User: My starting design is a 94-residue minibinder against a DUF982 domain-containing protein from Xanthobacteraceae.

Target: MKSIDISRHTDFRPQPVQIRVGSEDIEVRSLNCAIDLIRSLRHDRLGNYAEMLLVQLEAAREPEQQAKAWTAFRTWSTACGLDAQIARAA

Starting binder: SIEELARRIRSIGEIAARPRLSDADYRQIRSVLREAAYLSEHDPEFRRRMSDEAQQYLDFALNLLNREDLSDPDTAEQVKRSTTLFVRSFLQNN

This is the structural model for those sequences.
């Protein structure tokens, strides 16, 4: 059975973010996708902030919490240089 | 004052734009960001000037400055990028 967290995230529809991993662009369209992306990255380069971000993303249940978690994910990805537009310009 | 902090915020944006940061540069950035974080938590007037986006860049930059190895080139670049993004976001609203 899928986890309760998956079902709680199905109504939230943020503006998608394009993330560059290696030479691929990945479209992240949901909090669950953001969680999966962060979990797939190598932890030794993410640091403690990515773990705190995961906790926030996994705990976001109400719409306001979900919007704040998305903002945190988007800003983190931009600051880390994972945003496809910033990675391309570099 | 909030005006003085805003000038210092603009200044660390200029520092972050340098190709390479000295230890003194990192200390200056950390000092200004710590003050901004303190005021964001304790001063309602300053808090109103801080967007959620600016707050997130601030929190990310301080986490790197306080917890990571600044000699690592990737960490150094992330500090510069997050500081620049914080400054840009803050100045757009002020």
């Amino acid at each position: 059975m899928k986890s309760i967290d998956i079902s709680r995230h199905t109504d939230f529809r943020p503006q998608p973010v394009q993330i560059r991993v290696g030479s691929e662009d990945i479209e992240v369209r949901s909090l669950n996708c953001a969680i999966d992306l962060i979990r797939s990255l190598r932890h030794d380069r993410l640091g403690n902030y990515a773990e705190m971000l995961l906790v926030q993303l996994e705990a976001a249940r109400e719409p306001e919490q979900q919007a704040k978690a998305w903002t945190a994910f988007r800003t983190w990805s931009t600051a880390c240089g994972l945003d496809a537009q910033i990675a391309r310009a570099a | 004052s909030i005006e003085e902090l805003a000038r210092r915020i603009r200044s660390i944006g200029e520092i972050a734009a340098r190709p390479r940061l000295s230890d003194a540069d990192y200390r200056q950035i950390r000092s200004v960001l710590r003050e901004a974080a303190y005021l964001s938590e304790h001063d309602p007037e300053f808090r109103r000037r801080m967007s959620d986006e600016a707050q997130q860049y601030l929190d990310f930059a301080l986490n790197l400055l306080n917890r990571e190895d600044l000699s690592d080139p990737d960490t150094a670049e992330q500090v510069k990028r997050s500081t620049t993004l914080f400054v840009r976001s803050f100045l757009q609203n002020n």

How does it sit?

Model: The structures here are computed, so every effect on binding is a prediction rather than a measurement. The binder lays helices 4 and 5 across a mostly helical patch. On helix 4, Phe60 meets the target's Tyr49, Trp76, Ala79 and Cys80, while Gln56 and Tyr57 lie against its Thr75. On helix 5, Arg81 hydrogen-bonds to the backbone of target Ala79. Binder Glu53 and Asp72 form salt bridges with target Arg74 and Arg45, respectively.

User: What do D74E and Q78I do in the first round?

Model: Both are on helix 5, where Asp74 has no steady partner and Gln78 touches target Cys80. The pair is predicted to bind better and becomes the current lead. Glu74 forms a salt bridge with target Arg45, and Ile78 rests against target Leu46 and Cys80. A longer reach for the acid and a more hydrophobic contact could both help, though their shares can't be separated.

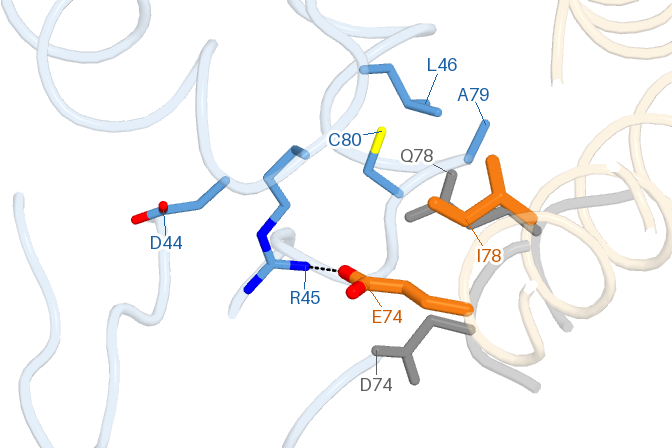
Q78I and D74E, with old side chains gray, new ones orange, and target residues, including Arg45, Leu46 and Cys80, blue. Each close-up shows one of several predicted models, with close polar atoms joined by dashes; the text goes by what most predictions agree on, which may be fewer bonds.

User: What about V32T with Q56A?

Model: Val32, on helix 2, is off the interface, while Gln56 lies against target Thr71, Ala72 and Thr75. The modelled interaction gets stronger, and both mutations carry forward. Thr32 finds no partner and Ala56 keeps only Thr75, but binder Asp52 now reaches target Lys68, and binder Asn63 and Arg67 engage target Asn48. A smaller side chain may let helix 4 settle closer.

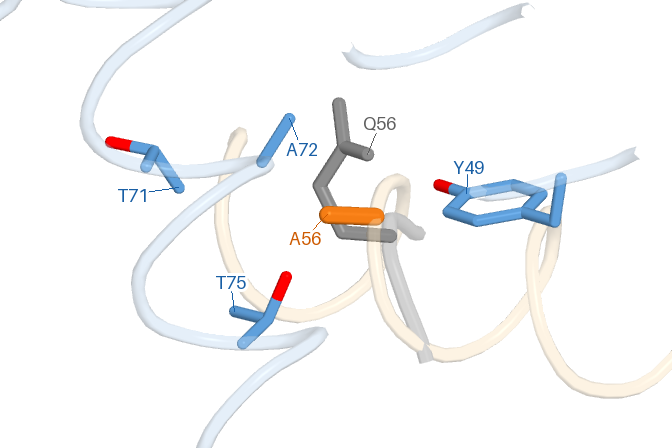
Q56A beside target Tyr49, Thr71, Ala72 and Thr75.

User: And Y57Q with F60V?

Model: Tyr57 touches target Thr75, and Phe60 covers the hydrophobic patch around target Trp76. This is a far poorer predicted binder, so the current lead stands. No reliable bound arrangement emerges. Losing both rings plausibly removes too much packing surface, but neither mutation can be blamed alone.

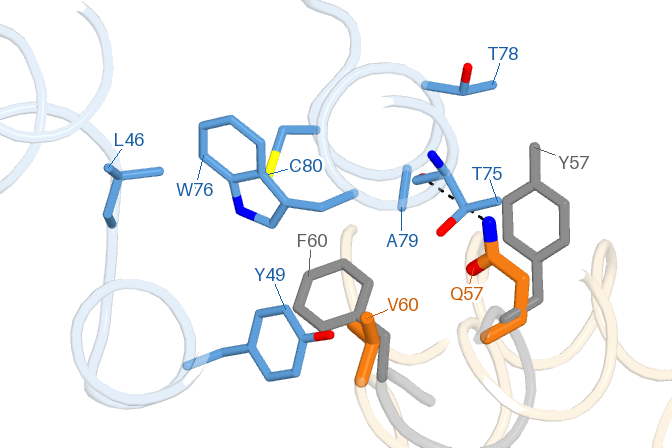
F60V and Y57Q with target Tyr49, Thr75, Trp76 and Ala79.

User: How does Y26F fare?

Model: Tyr26 sits on helix 2 without a lasting target contact. Predicted binding is essentially unchanged, and the mutation is not kept. Phe26 has no partner either, so the hydroxyl seems unimportant to the interface.

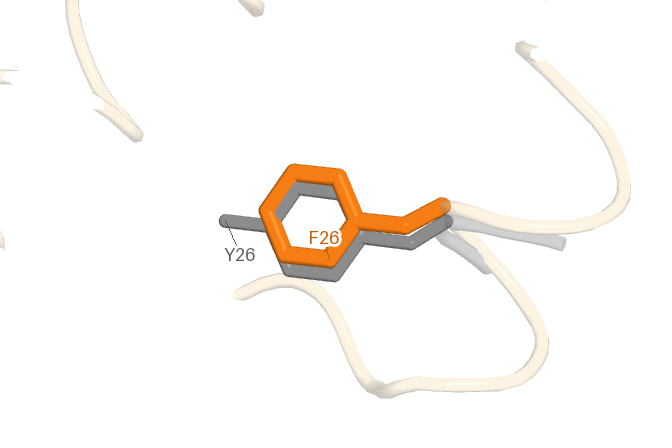
Y26F, with no target residue near enough to draw.

User: What happens with Y57Q and T75Y?

Model: Tyr57 leans on the target's Thr75, while the binder's own Thr75, on helix 5, has no steady contact. The pair is computed to be strongly unfavorable. Gln57 still touches that target threonine, and Tyr75 only grazes target Leu46. Contacts shift along helix 4, and binder Asn63 loses its hydrogen bond to target Asn48. The ring at 57 may help seat this helix.

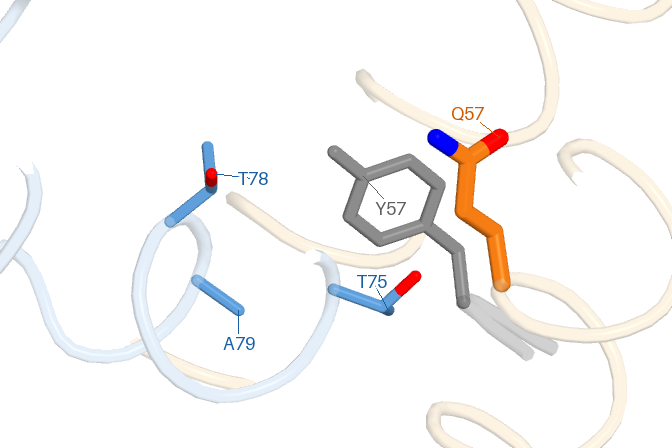
Y57Q near target Thr75, Thr78 and Ala79.

User: And R48G with F90Y?

Model: Neither binder Arg48, on helix 3, nor Phe90, on helix 5, engages the target. The modelled interaction stays about level, and the current lead is retained. The replacements make no steady contact either, which probably explains it.

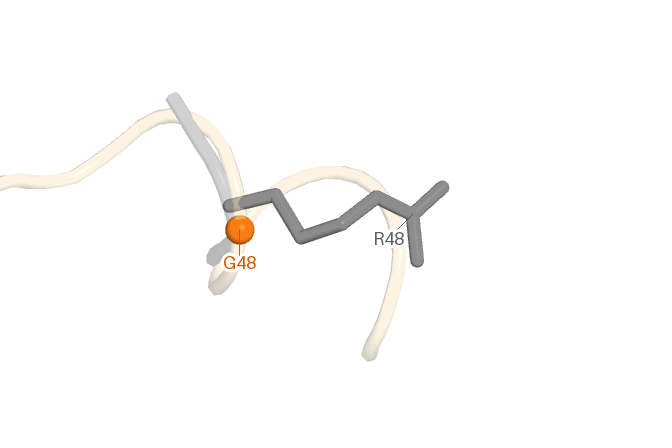
R48G, with no target residue within drawing range.

User: What comes of Y57N and R67T?

Model: Tyr57 contacts target Thr75, and Arg67, further along helix 4, hydrogen-bonds to target Asn48. The variant is predicted to bind much worse. Asn57 still reaches Thr75, but Thr67 has no partner, and the bond from binder Asn63 to Asn48 also disappears. The missing ring, the loosened hold on Asn48, or both could be responsible.

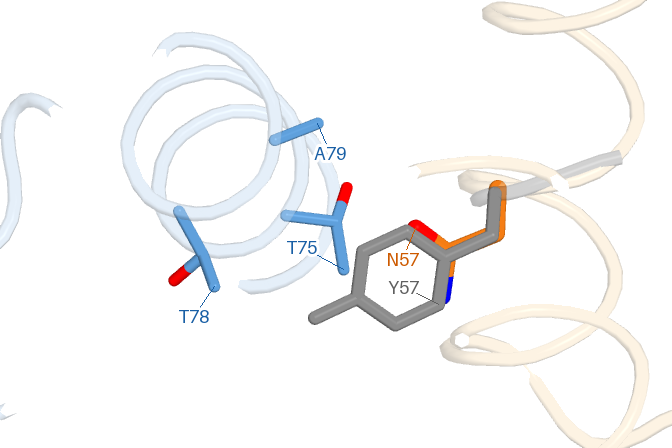
Y57N alongside target Thr75, Thr78 and Ala79.

User: What does F60L do?

Model: Phe60 sits centrally, against target Tyr49, Trp76, Ala79 and Cys80. The mutation gives a better predicted binder, which becomes the current lead. Leu60 keeps Tyr49 and Trp76, while binder Ile78 picks up Ala79. Leucine is hydrophobic but less bulky, which may let both binder helices fit the patch more comfortably.

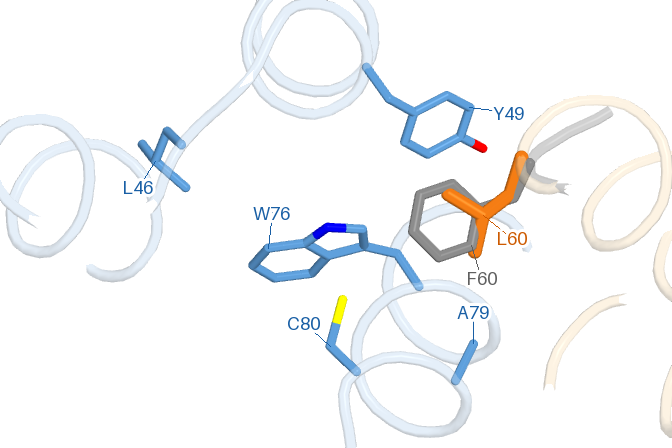
F60L among target Tyr49, Trp76, Ala79 and Cys80.

User: How about E53V?

Model: Glu53, on helix 4, forms the salt bridge with target Arg74. The modelled interaction gets far weaker, and the binder can no longer be placed with confidence. Valine cannot pair with arginine and is less suited to a helix, so either effect could contribute.

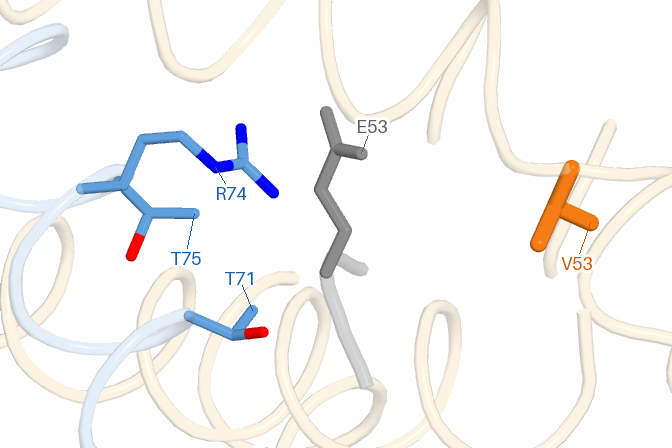
E53V laid onto the earlier design's pose, near target Thr71, Arg74 and Thr75.

User: And A56M with E74Q?

Model: Ala56 touches target Thr75, and Glu74 pairs with target Arg45. Together the mutations are computed to be highly unfavorable, leaving no dependable pose from which to read contacts. Methionine may crowd a tight spot, and glutamine removes the charge that complemented the arginine.

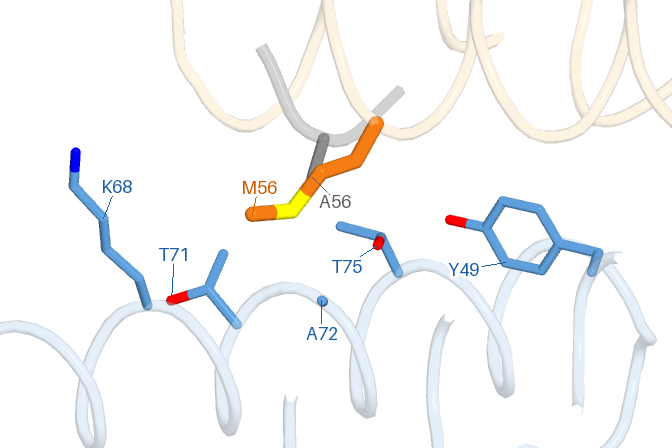
A56M with target Tyr49, Thr71, Ala72 and Thr75.

User: What about R67K and I78D?

Model: Arg67 rests on target Asn48, and Ile78 on target Ala79 and Cys80. This round yields a much poorer predicted binder. Lys67 preserves the Asn48 contact, whereas Asp78 keeps only Cys80. Placing a charge against a nonpolar surface is the likelier cost, although the aspartate is not tested alone.

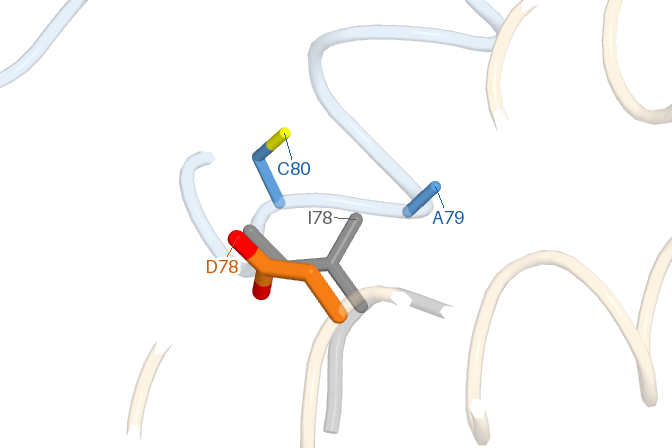
I78D facing target Ala79 and Cys80.

User: How do Y57Q and I78L fare together?

Model: Tyr57 lies on target Thr75, and Ile78 covers target Ala79 and Cys80. The combination is predicted to bind far worse. Gln57 hydrogen-bonds to the Thr75 backbone and Leu78 keeps both partners, but the binder loses its Asp52 contact with target Lys68, its Glu53 salt bridge and its Leu60 contact with target Trp76. The new hydrogen bond apparently cannot make up for a poorly seated helix 4.

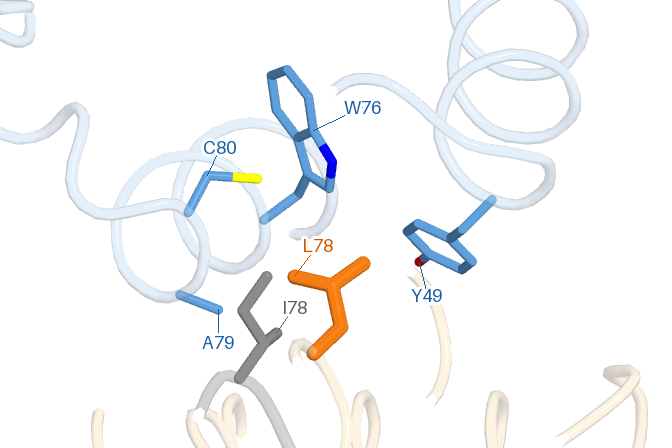
I78L with target Tyr49, Trp76, Ala79 and Cys80.

User: And I78L by itself?

Model: Ile78 again starts against target Ala79 and Cys80. The modelled interaction gets weaker, though less drastically, implying that Y57Q added to the previous loss. Leu78 touches the same residues, so the contacts don't explain the drop. Isoleucine's branching near the backbone may simply fit better.

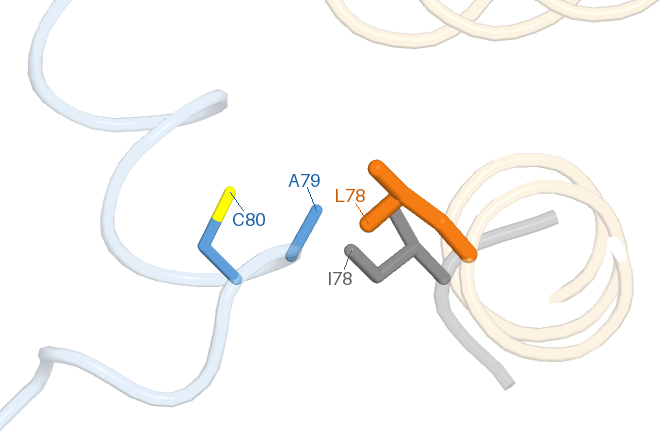
I78L beside target Ala79 and Cys80.

User: What do D52R and L60F do?

Model: On helix 4, Asp52 touches target Lys68, and Leu60 meets target Tyr49 and Trp76. The result is a far poorer predicted binder. Arg52 spreads over target Ala67, Lys68 and Thr71, and Phe60 regains target Ala79 and Cys80, while binder Ile78 loses Ala79. The ring may displace the isoleucine, and a positive charge beside Lys68 could add repulsion.

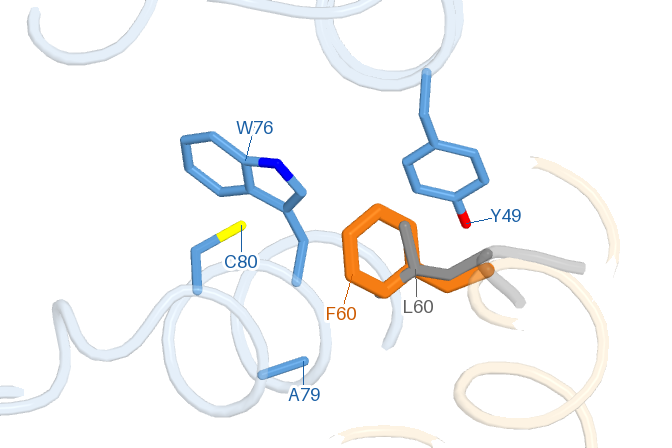
L60F amid target Tyr49, Trp76, Ala79 and Cys80.

User: What happens with A56F?

Model: Ala56 sets its methyl group against target Thr75. The mutation is computed to be very unfavorable, and no trustworthy placement of the binder remains. A ring probably has no room here, consistent with the rounds in which this position went from glutamine to alanine and from alanine to methionine.

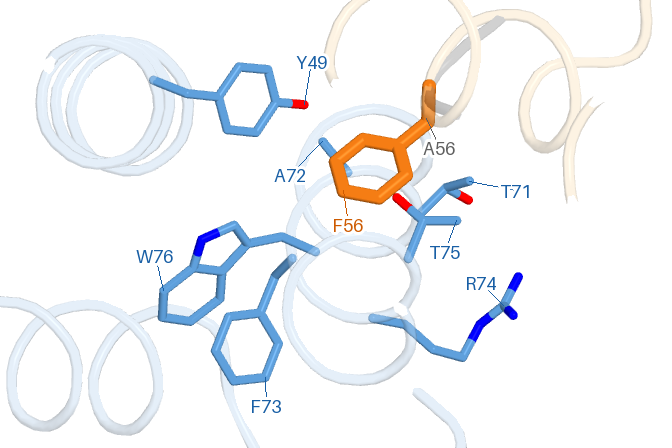
A56F laid onto the earlier design's pose, among target Tyr49, Thr71, Ala72, Thr75 and Trp76.

User: And P19E with L60F?

Model: Pro19 is in a binder loop off the interface, and Leu60 contacts target Tyr49 and Trp76. This variant is predicted to bind worse. Glu19 finds no partner. Phe60 again extends to target Ala79 and Cys80, binder Ile78 again loses Ala79, and the Glu53 salt bridge goes too. That fits the idea that the ring gains contacts at its neighbors' expense.

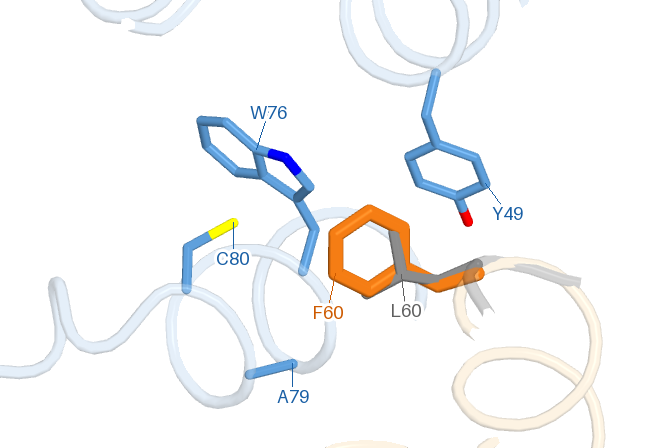
L60F next to target Tyr49, Trp76, Ala79 and Cys80.

User: How does I78F fare?

Model: Ile78 is helix 5's hydrophobic contact with target Ala79 and Cys80. The modelled interaction gets much weaker. Phe78 keeps both partners, so contacts alone give no explanation. As with leucine, side-chain shape seems to matter beyond hydrophobicity.

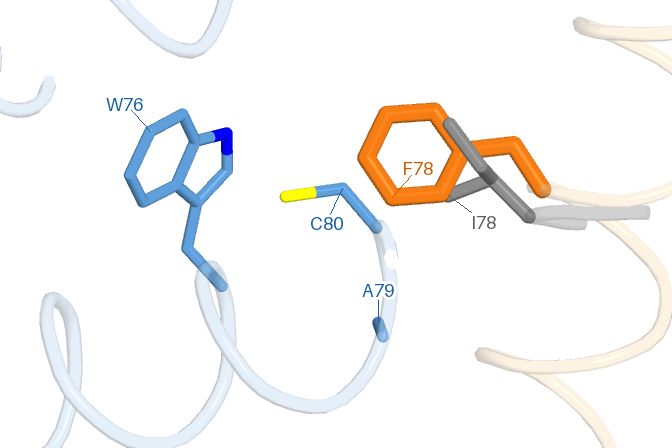
I78F near target Trp76, Ala79 and Cys80.

User: What about D52W and E68Q?

Model: Asp52 touches target Lys68, and the binder's Glu68, in a loop, brushes target Gly47 and Asn48. Predicted binding is about the same, so neither mutation is adopted. Trp52 lies across target Glu64, Ala67 and Lys68, and Gln68 just skims Asn48. Extra packing at this edge may only offset what the acids provided.

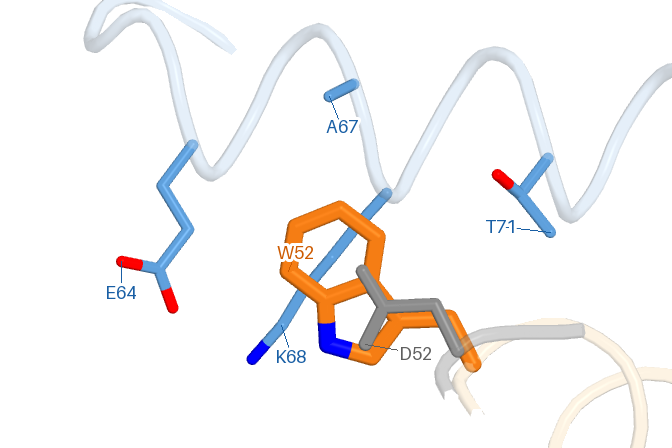
D52W with target Glu64, Ala67, Lys68 and Thr71.

User: And D52F with E74Y?

Model: Asp52 sits against target Lys68, and Glu74 bridges to target Arg45. The pair is predicted to bind far worse. Phe52 retains Lys68, but Tyr74 makes only glancing contact with target Arg45 and Cys80, and binder Asn63 and Arg67 let go of target Asn48. Since an aromatic residue at 52 was tolerated before, the lost salt bridge is the more likely cause.

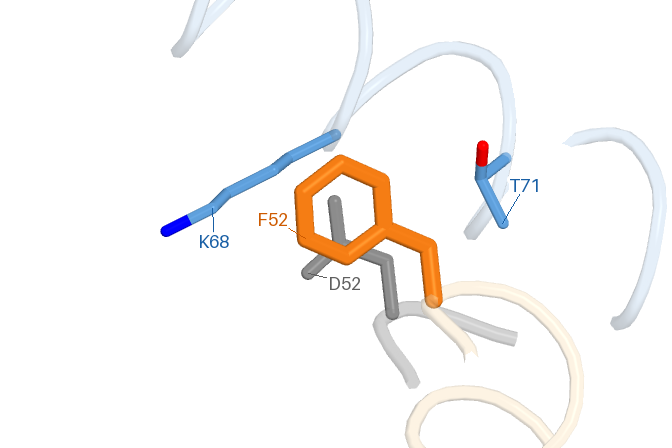
D52F beside target Lys68 and Thr71.

User: Which design comes out best overall?

Model: The one carrying V32T, Q56A, F60L, D74E and Q78I. It is a far better predicted binder than the start, and its interface is modelled with confidence.

Final binder: SIEELARRIRSIGEIAARPRLSDADYRQIRSTLREAAYLSEHDPEFRRRMSDEAQAYLDLALNLLNREDLSDPETAEIVKRSTTLFVRSFLQNN

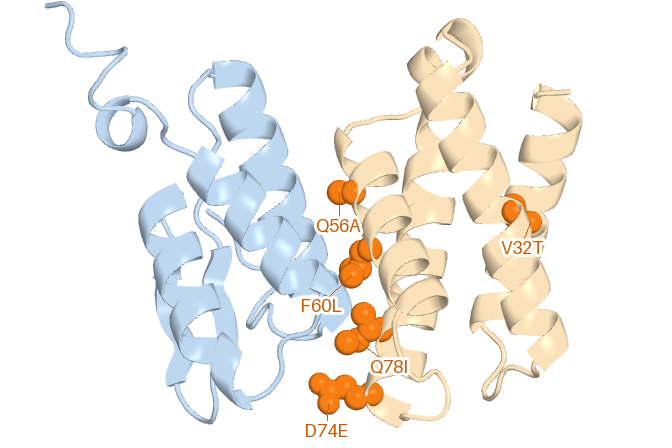
The whole final complex, with the target pale blue, the binder pale orange, and side chains that differ from the start as orange spheres.

User: So what does this target want from a binder?

Model: The predictions favor a closely fitted hydrophobic center, with binder Leu60 on target Tyr49 and Trp76, and binder Ile78 on target Ala79 and Cys80. Against target Thr75, they favor a small residue at 56 and tyrosine at 57, although the tyrosine is only ever replaced alongside another mutation.

Around that center, they favor glutamates at binder positions 53 and 74, paired with target Arg74 and Arg45. Binder Asn63 and Arg67 hold target Asn48, and binder Arg81 bonds to the backbone of target Ala79, though no round isolates their value. Binder positions 26, 48 and 90 appear tolerant of the changes tried.

The predictions argue against bulk at 56, shorter polar residues at 57, phenylalanine at 60, removing either glutamate, and leucine, phenylalanine or aspartate at 78. On this surface, a side chain that fits and leaves its neighbors seated is expected to do more than one that merely touches more of the target.